The target is a response regulator from Erythrobacteraceae, possibly just one domain of it.

Target sequence: MHVTHILIVDDDEIIAEMASQILMDAGHASGWVPDGKRALELLNWRRPDLLLLDQDMPGLTGAQVLRSLRSSAENYDLPVIMFTGISGIEDENAAFHNGA

Starting minibinder: MKKKKEEKKKENKKKKEILLELIKLLMELFSKYDPRALKILKHMLKSMEKRLNELEEDSEDEEEKSKFLDSMYTLLQKIMKAAMVIIEEQ

Backbone model:
């Protein structure tokens, strides 16, 4: 297992906290932030191994966050799982990107 | 008043049973595929199963239990949708 640190980006604080606890119970280091701006700010200081990214957030959507990451020289290859209840599969299907 | 609590307890027991059955089905589905992204989702499913099995049946706070189970269901739905996307792109 190479994935040791996972960041969750979800404005539903109850779900984000539960997901973080579930991942920590499974042996991963995990935390969460409630919006895309905070996510992008955190990534300037520490890069997680995987991002679980919700689409429906106030401010920056998940798709907008993903686009910003893929344009970054430092984070363009960060693995992202889109982790949302209403993500259009055909619209912005952001599969797990292998960071190899 | 007792009757209301007993109805909630039955409802919570049913929610837990449904969640455990769904988790089992998803883990079986995941066993047929092995992309790296599914490994993280599978770890989440195993941890969720463990937490559900550790849930105290005789807990006094059925409302808190109900909220926990509803949150687990929401999380499971997110996992299922993410997994379906990953699998369909194989």
């Amino acid at each position: 297992m190479h994935v040791t640190h996972i960041l969750i980006v979800d404005d539903d604080e109850i779900i984000a906290e539960m997901a973080s606890q579930i991942l920590m119970d499974a042996g991963h280091a995990s935390g969460w932030v409630p919006d895309g701006k905070r996510a992008l700010e955190l990534l300037n200081w520490r890069r997680p191994d995987l991002l679980l990214l919700d689409q429906d957030m106030p401010g920056l959507t998940g798709a907008q966050v993903l686009r910003s990451l893929r344009s970054s020289a430092e984070n363009y290859d960060l693995p992202v799982i889109m982790f949302t209840g209403i993500s259009g599969i055909e619209d912005e299907n952001a599969a797990f990107h292998n960071g190899a | 008043m007792k009757k209301k609590k007993e109805e909630k307890k039955k409802e919570n027991k049913k929610k837990k049973e449904i969640l455990l059955e769904l988790i089992k089905l998803l883990m079986e589905l995941f066993s047929k595929y092995d992309p790296r992204a599914l490994k993280i989702l599978k770890h989440m499913l195993k941890s969720m199963e463990k937490r559900l099995n550790e849930l105290e049946e005789d807990s006094e706070d059925e409302e808190e239990k109900s909220k926990f189970l509803d949150s687990m269901y929401t999380l499971l739905q997110k996992i299922m949708k993410a997994a379906m996307v990953i699998i369909e792109e194989q």

All structures and effects on binding here are computed, not measured.

The first step is S47Y/M48I, in the binder's second helix. Both original residues touch target I22, and S47 also hydrogen-bonds to its backbone. The pair is predicted to strongly destabilize the complex, and no reliable binding mode emerges. Tyrosine may be too bulky here, or branched isoleucine may fit worse than flexible methionine.

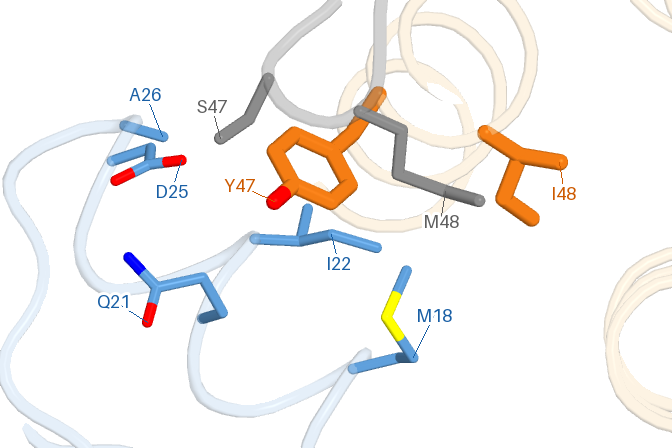
S47Y/M48I near target I22, D25 and A26, with old side chains in gray, new ones in orange and target residues in blue. The close-ups each come from a single predicted structure, whose polar contacts are dashed; a bond that most other predictions lack is treated as absent in the text.

Step 2 tries R36Y/K78N. Binder R36 has no lasting contact, while K78, in the third helix, forms salt bridges with target D10 and D54 and lies against I15 and F83. Strong destabilization is predicted, with no dependable placement of the binder. Short, neutral asparagine probably cannot replace lysine beside the aspartates.

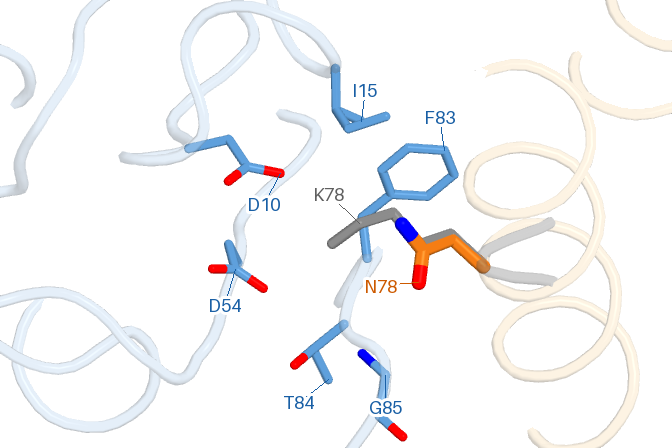
K78N, overlaid on the parent's pose, near target D10, D54 and F83.

A37Y/K78M changes that lysine again, along with binder A37, which grazes target I81. This too is predicted to destabilize the complex severely, leaving its geometry uncertain. Methionine keeps the length but not the charge, suggesting that the charge matters, though tyrosine could share the blame.

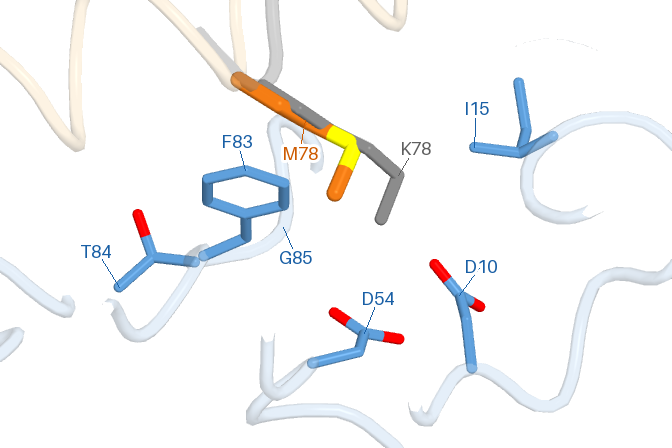
K78M near target D10, I15, D54 and F83.

In R36P/M72E, the binder exchanges the unengaged R36 and a methionine resting on target M18. The model predicts a much less stable complex. Binder E72 still touches M18, and P36 finds no partner. A charge likely suits this nonpolar contact poorly, and proline may disturb the helix.

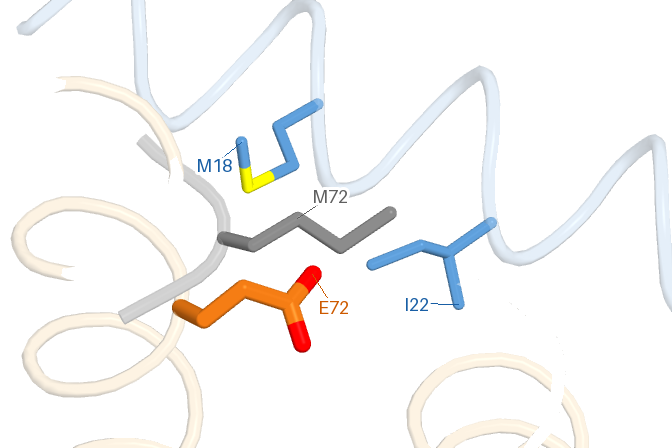
M72E beside target M18 and I22.

Step 5, I40F/S47I, alters binder I40, nestled against target V3, I6 and L50, and the serine beside target I22. Together they are predicted to destabilize the complex greatly, and the binder has no trustworthy pose. An aromatic ring may overfill the space around position 40.

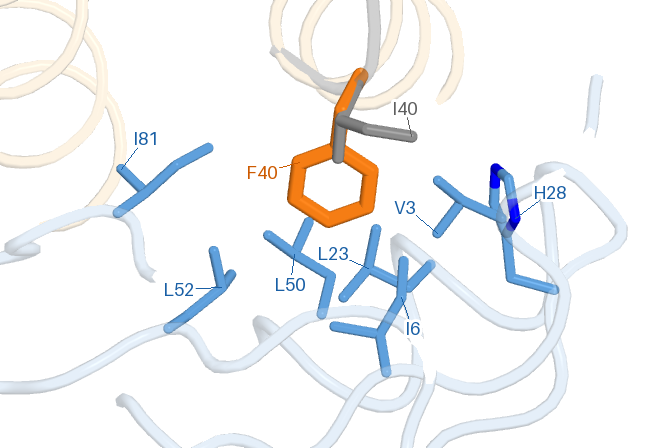
I40F, overlaid on the parent's pose, near target V3, I6 and L50.

I40M/E89I pairs another substitution at 40 with one at binder E89, which brushes target A95. The prediction is again heavy destabilization, without a settled binding mode. With both replacements faring badly, that patch may need isoleucine's shape, although neither is tested alone.

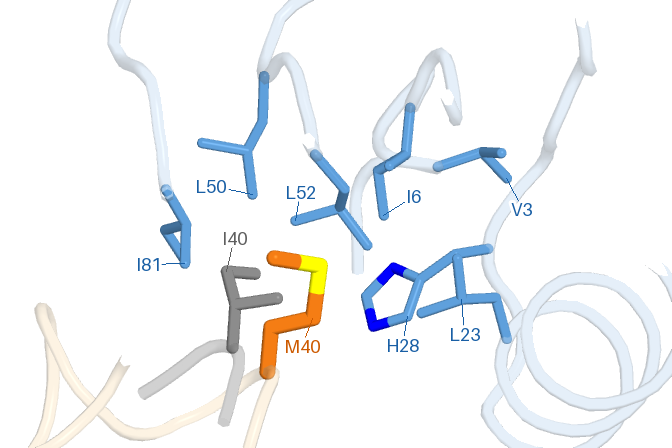
I40M near target V3, I6 and L50.

Next, R36F/S47V replaces the free arginine and the serine bonded to target I22's backbone. This is predicted to stabilize the complex and becomes the parent sequence. Binder F36 packs against target T4 and L50, while V47 gives up the hydrogen bond but touches I22, D25 and A26. Broader nonpolar packing is the likely benefit, and either substitution could supply it.

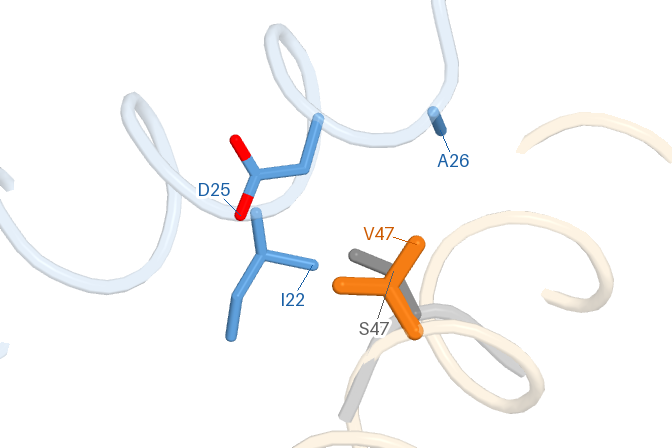
S47V beside target I22, D25 and A26.

Step 8 is L75F/I86T. Binder L75 sits against target M18, A19 and F83, and binder I86 against target I81 and F96. A large destabilization is predicted, and the binder cannot be placed reliably. Phenylalanine may crowd its site, while threonine offers less hydrophobic surface.

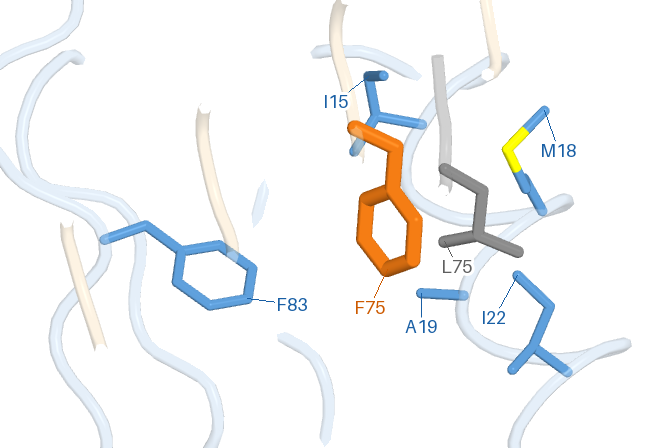
L75F near target M18, A19 and F83.

R51A/E89R changes binder R51, salt-bridged to target D25, and E89, now lying against target F96. The complex is predicted to be far less stable. Neither new residue holds a contact, so losing one or both interactions plausibly explains the drop.

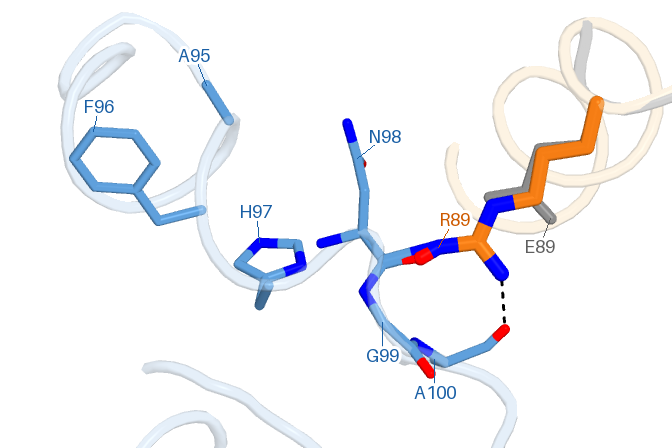
E89R near target A95, F96 and H97.

With F36I/A37R, the binder swaps the ring on target T4 and L50 and the alanine on target I81. Predicted stability is essentially unchanged, and the parent sequence stays. Binder R37 keeps the I81 contact and hydrogen-bonds to target V80's backbone, while I36 touches V3 instead of T4 and L50. A gain and a loss may be cancelling.

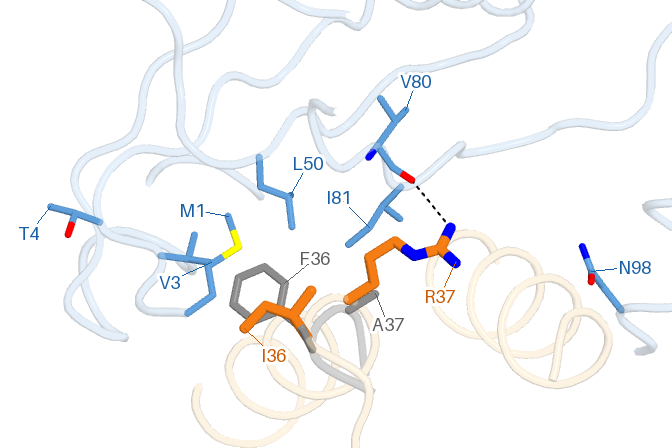
F36I/A37R near target V3, T4, L50, V80 and I81.

Step 11, A37R/M80R, repeats the alanine substitution with F36 in place and changes binder M80, which has no regular partner. The pair is predicted to stabilize the complex and is carried forward. Binder R37 again bonds to target V80's backbone, and R80 forms a salt bridge with target E92. Binder F36 also gains target P79 and Y73 gains N93, though K78 loses D10. The arginines probably help by reaching polar partners, but their shares cannot be separated.

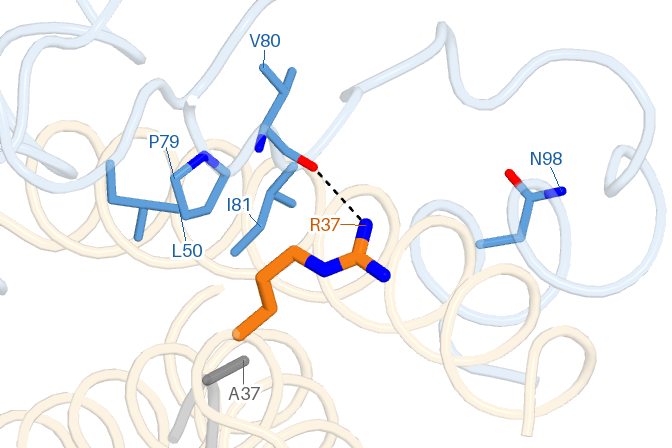
A37R near target P79, V80 and I81.

V47I/T74V modifies binder V47, on target I22, D25 and A26, and T74, on target I15. No appreciable change in stability is predicted, so neither is kept. Both retain their partners. Isoleucine's apparent fit at 47 points toward I40F as the trouble in step 5, albeit in a different parent sequence.

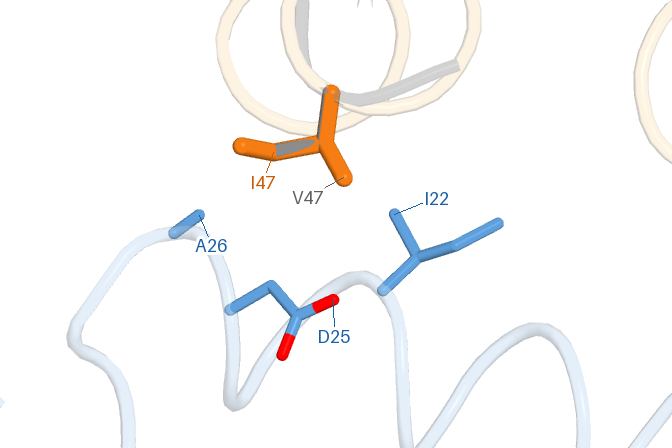
V47I beside target I22, D25 and A26.

Step 13 introduces R51K/D58T. Binder R51 now only skims target Q21, I22 and D25, and D58 sits in a loop with no lasting target contact. The predicted effect on the complex is neutral, and the parent sequence stands. Binder K51 touches target I22 and forms a salt bridge with D25, while T58 stays free. Either positive residue seems acceptable at 51.

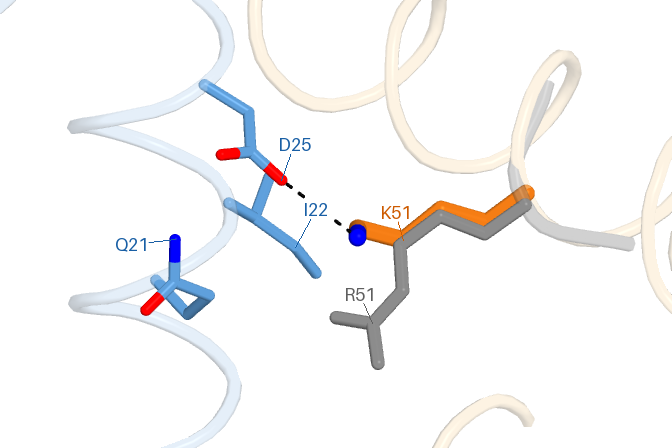
R51K beside target Q21, I22 and D25.

S71N/K81N replaces binder S71, on target M18, and K81, which hydrogen-bonds to the backbone of target G85 and S87. These substitutions are predicted to destabilize the complex. Binder N71 adds target I15, and N81 bonds to T84's backbone instead. Asparagine may be too short to hold the loop as lysine does, and K78 regaining target D10 evidently does not compensate.

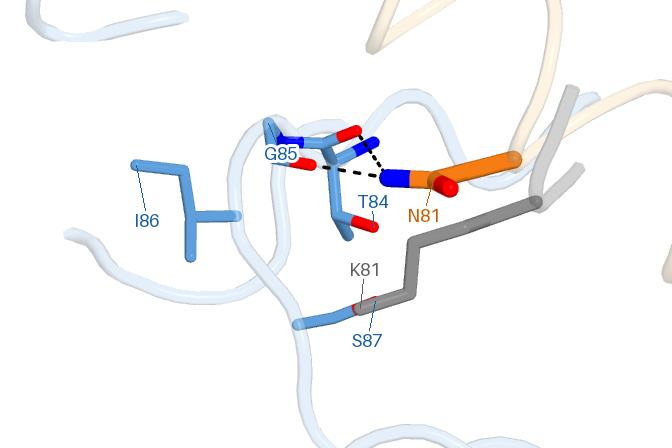
K81N beside the target loop from T84 to S87.

In K15M/I79M, binder K15 of the first helix starts against target F96, and I79 just reaches target F83. A less stable complex is predicted. Binder M79 packs against F83, but M15 leaves F96, and binder M72 loses target M18. Those losses may outweigh the closer contact.

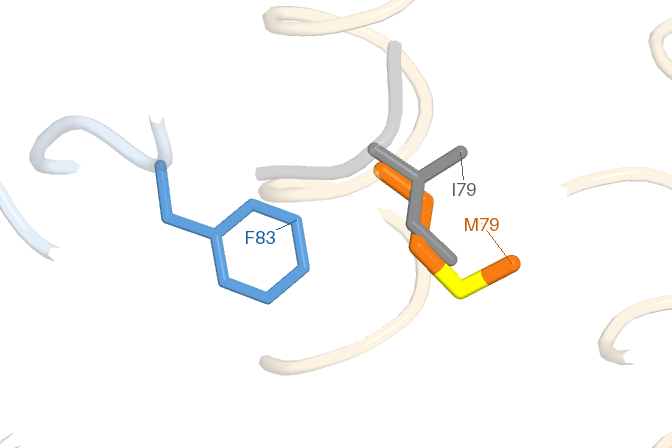
I79M beside target F83.

Step 16, L41I/M48V, changes binder residues touching target I81 and I22, respectively. It is predicted to destabilize the complex sharply. Both contacts survive, so they explain little, though binder Y73, Q77 and K81 lose interactions elsewhere. Side chains branched close to the backbone may fit these helical positions poorly, consistent with M48I in step 1.

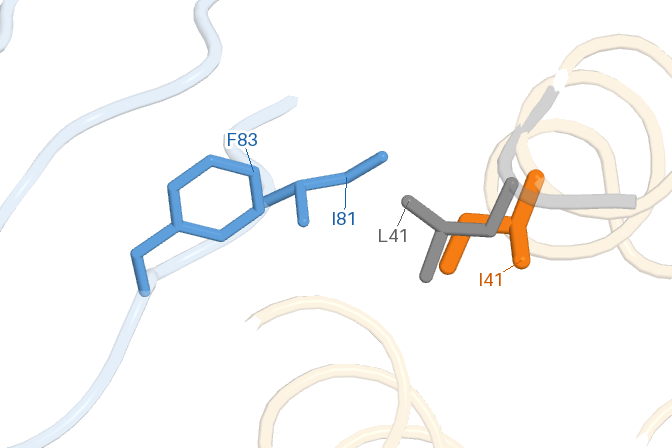
L41I near target I81 and F83.

R37L/M72I replaces the binder arginine bonded to target V80 and the methionine on target M18. Predicted stability falls steeply. Binder L37 and I72 still touch target I81 and M18, but the V80 hydrogen bond is gone, and F36 loses target T4, L50 and P79. R37 may help position its neighbor, although M72I could also contribute.

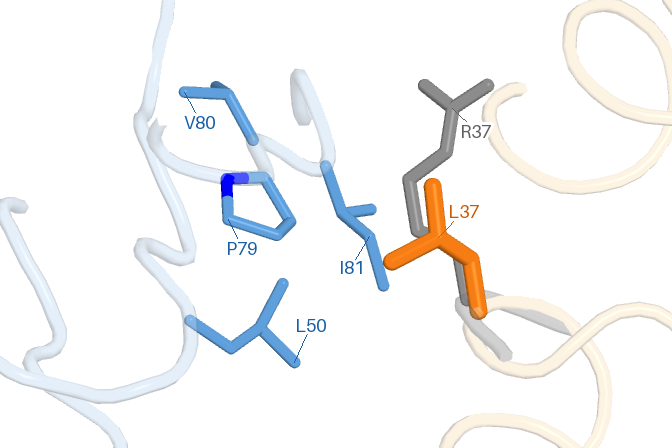
R37L near target P79, V80 and I81.

The best design is the one from step 11. It carries R36F/A37R/S47V/M80R and is predicted to form a far more stable complex than the start, with a confidently modelled interface.

Final sequence: MKKKKEEKKKENKKKKEILLELIKLLMELFSKYDPFRLKILKHMLKVMEKRLNELEEDSEDEEEKSKFLDSMYTLLQKIRKAAMVIIEEQ

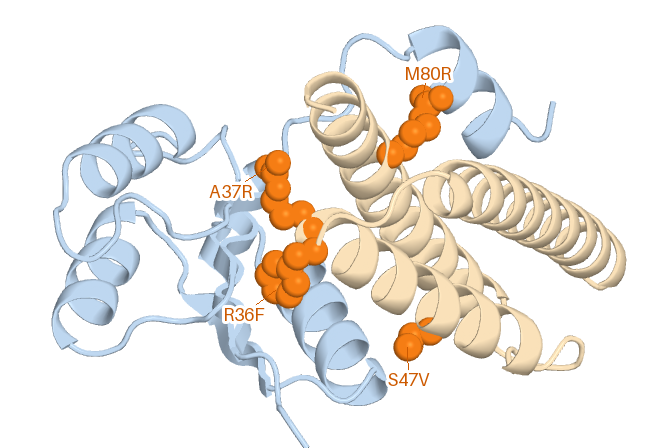
The final complex, with the target in pale blue, the binder in pale orange and substituted side chains as orange spheres.

For this target, the predictions favor a closely fitted hydrophobic center. Binder M44, M48, M72 and L75 cover the target helix around M18, A19 and I22, joined by valine or isoleucine at 47. Binder F36, I40 and L41 cover the surface around target I6, L50 and I81, while K15, I18 and L19 meet target F96.

Around that center, they favor long, positive binder side chains: R37 for target V80's backbone, K78 for D54, R80 for E92, K81 for the G85–S87 loop, and arginine or lysine at 51 near D25.

Every substitution was tested in a pair, so individual preferences remain inferences. With that caveat, the predictions argue against aromatic rings at binder positions 40, 47 and 75, methionine at 40, branching near the backbone at 41, 48 and 72, glutamate at 72, and neutral replacements for R37, R51, K78 or K81.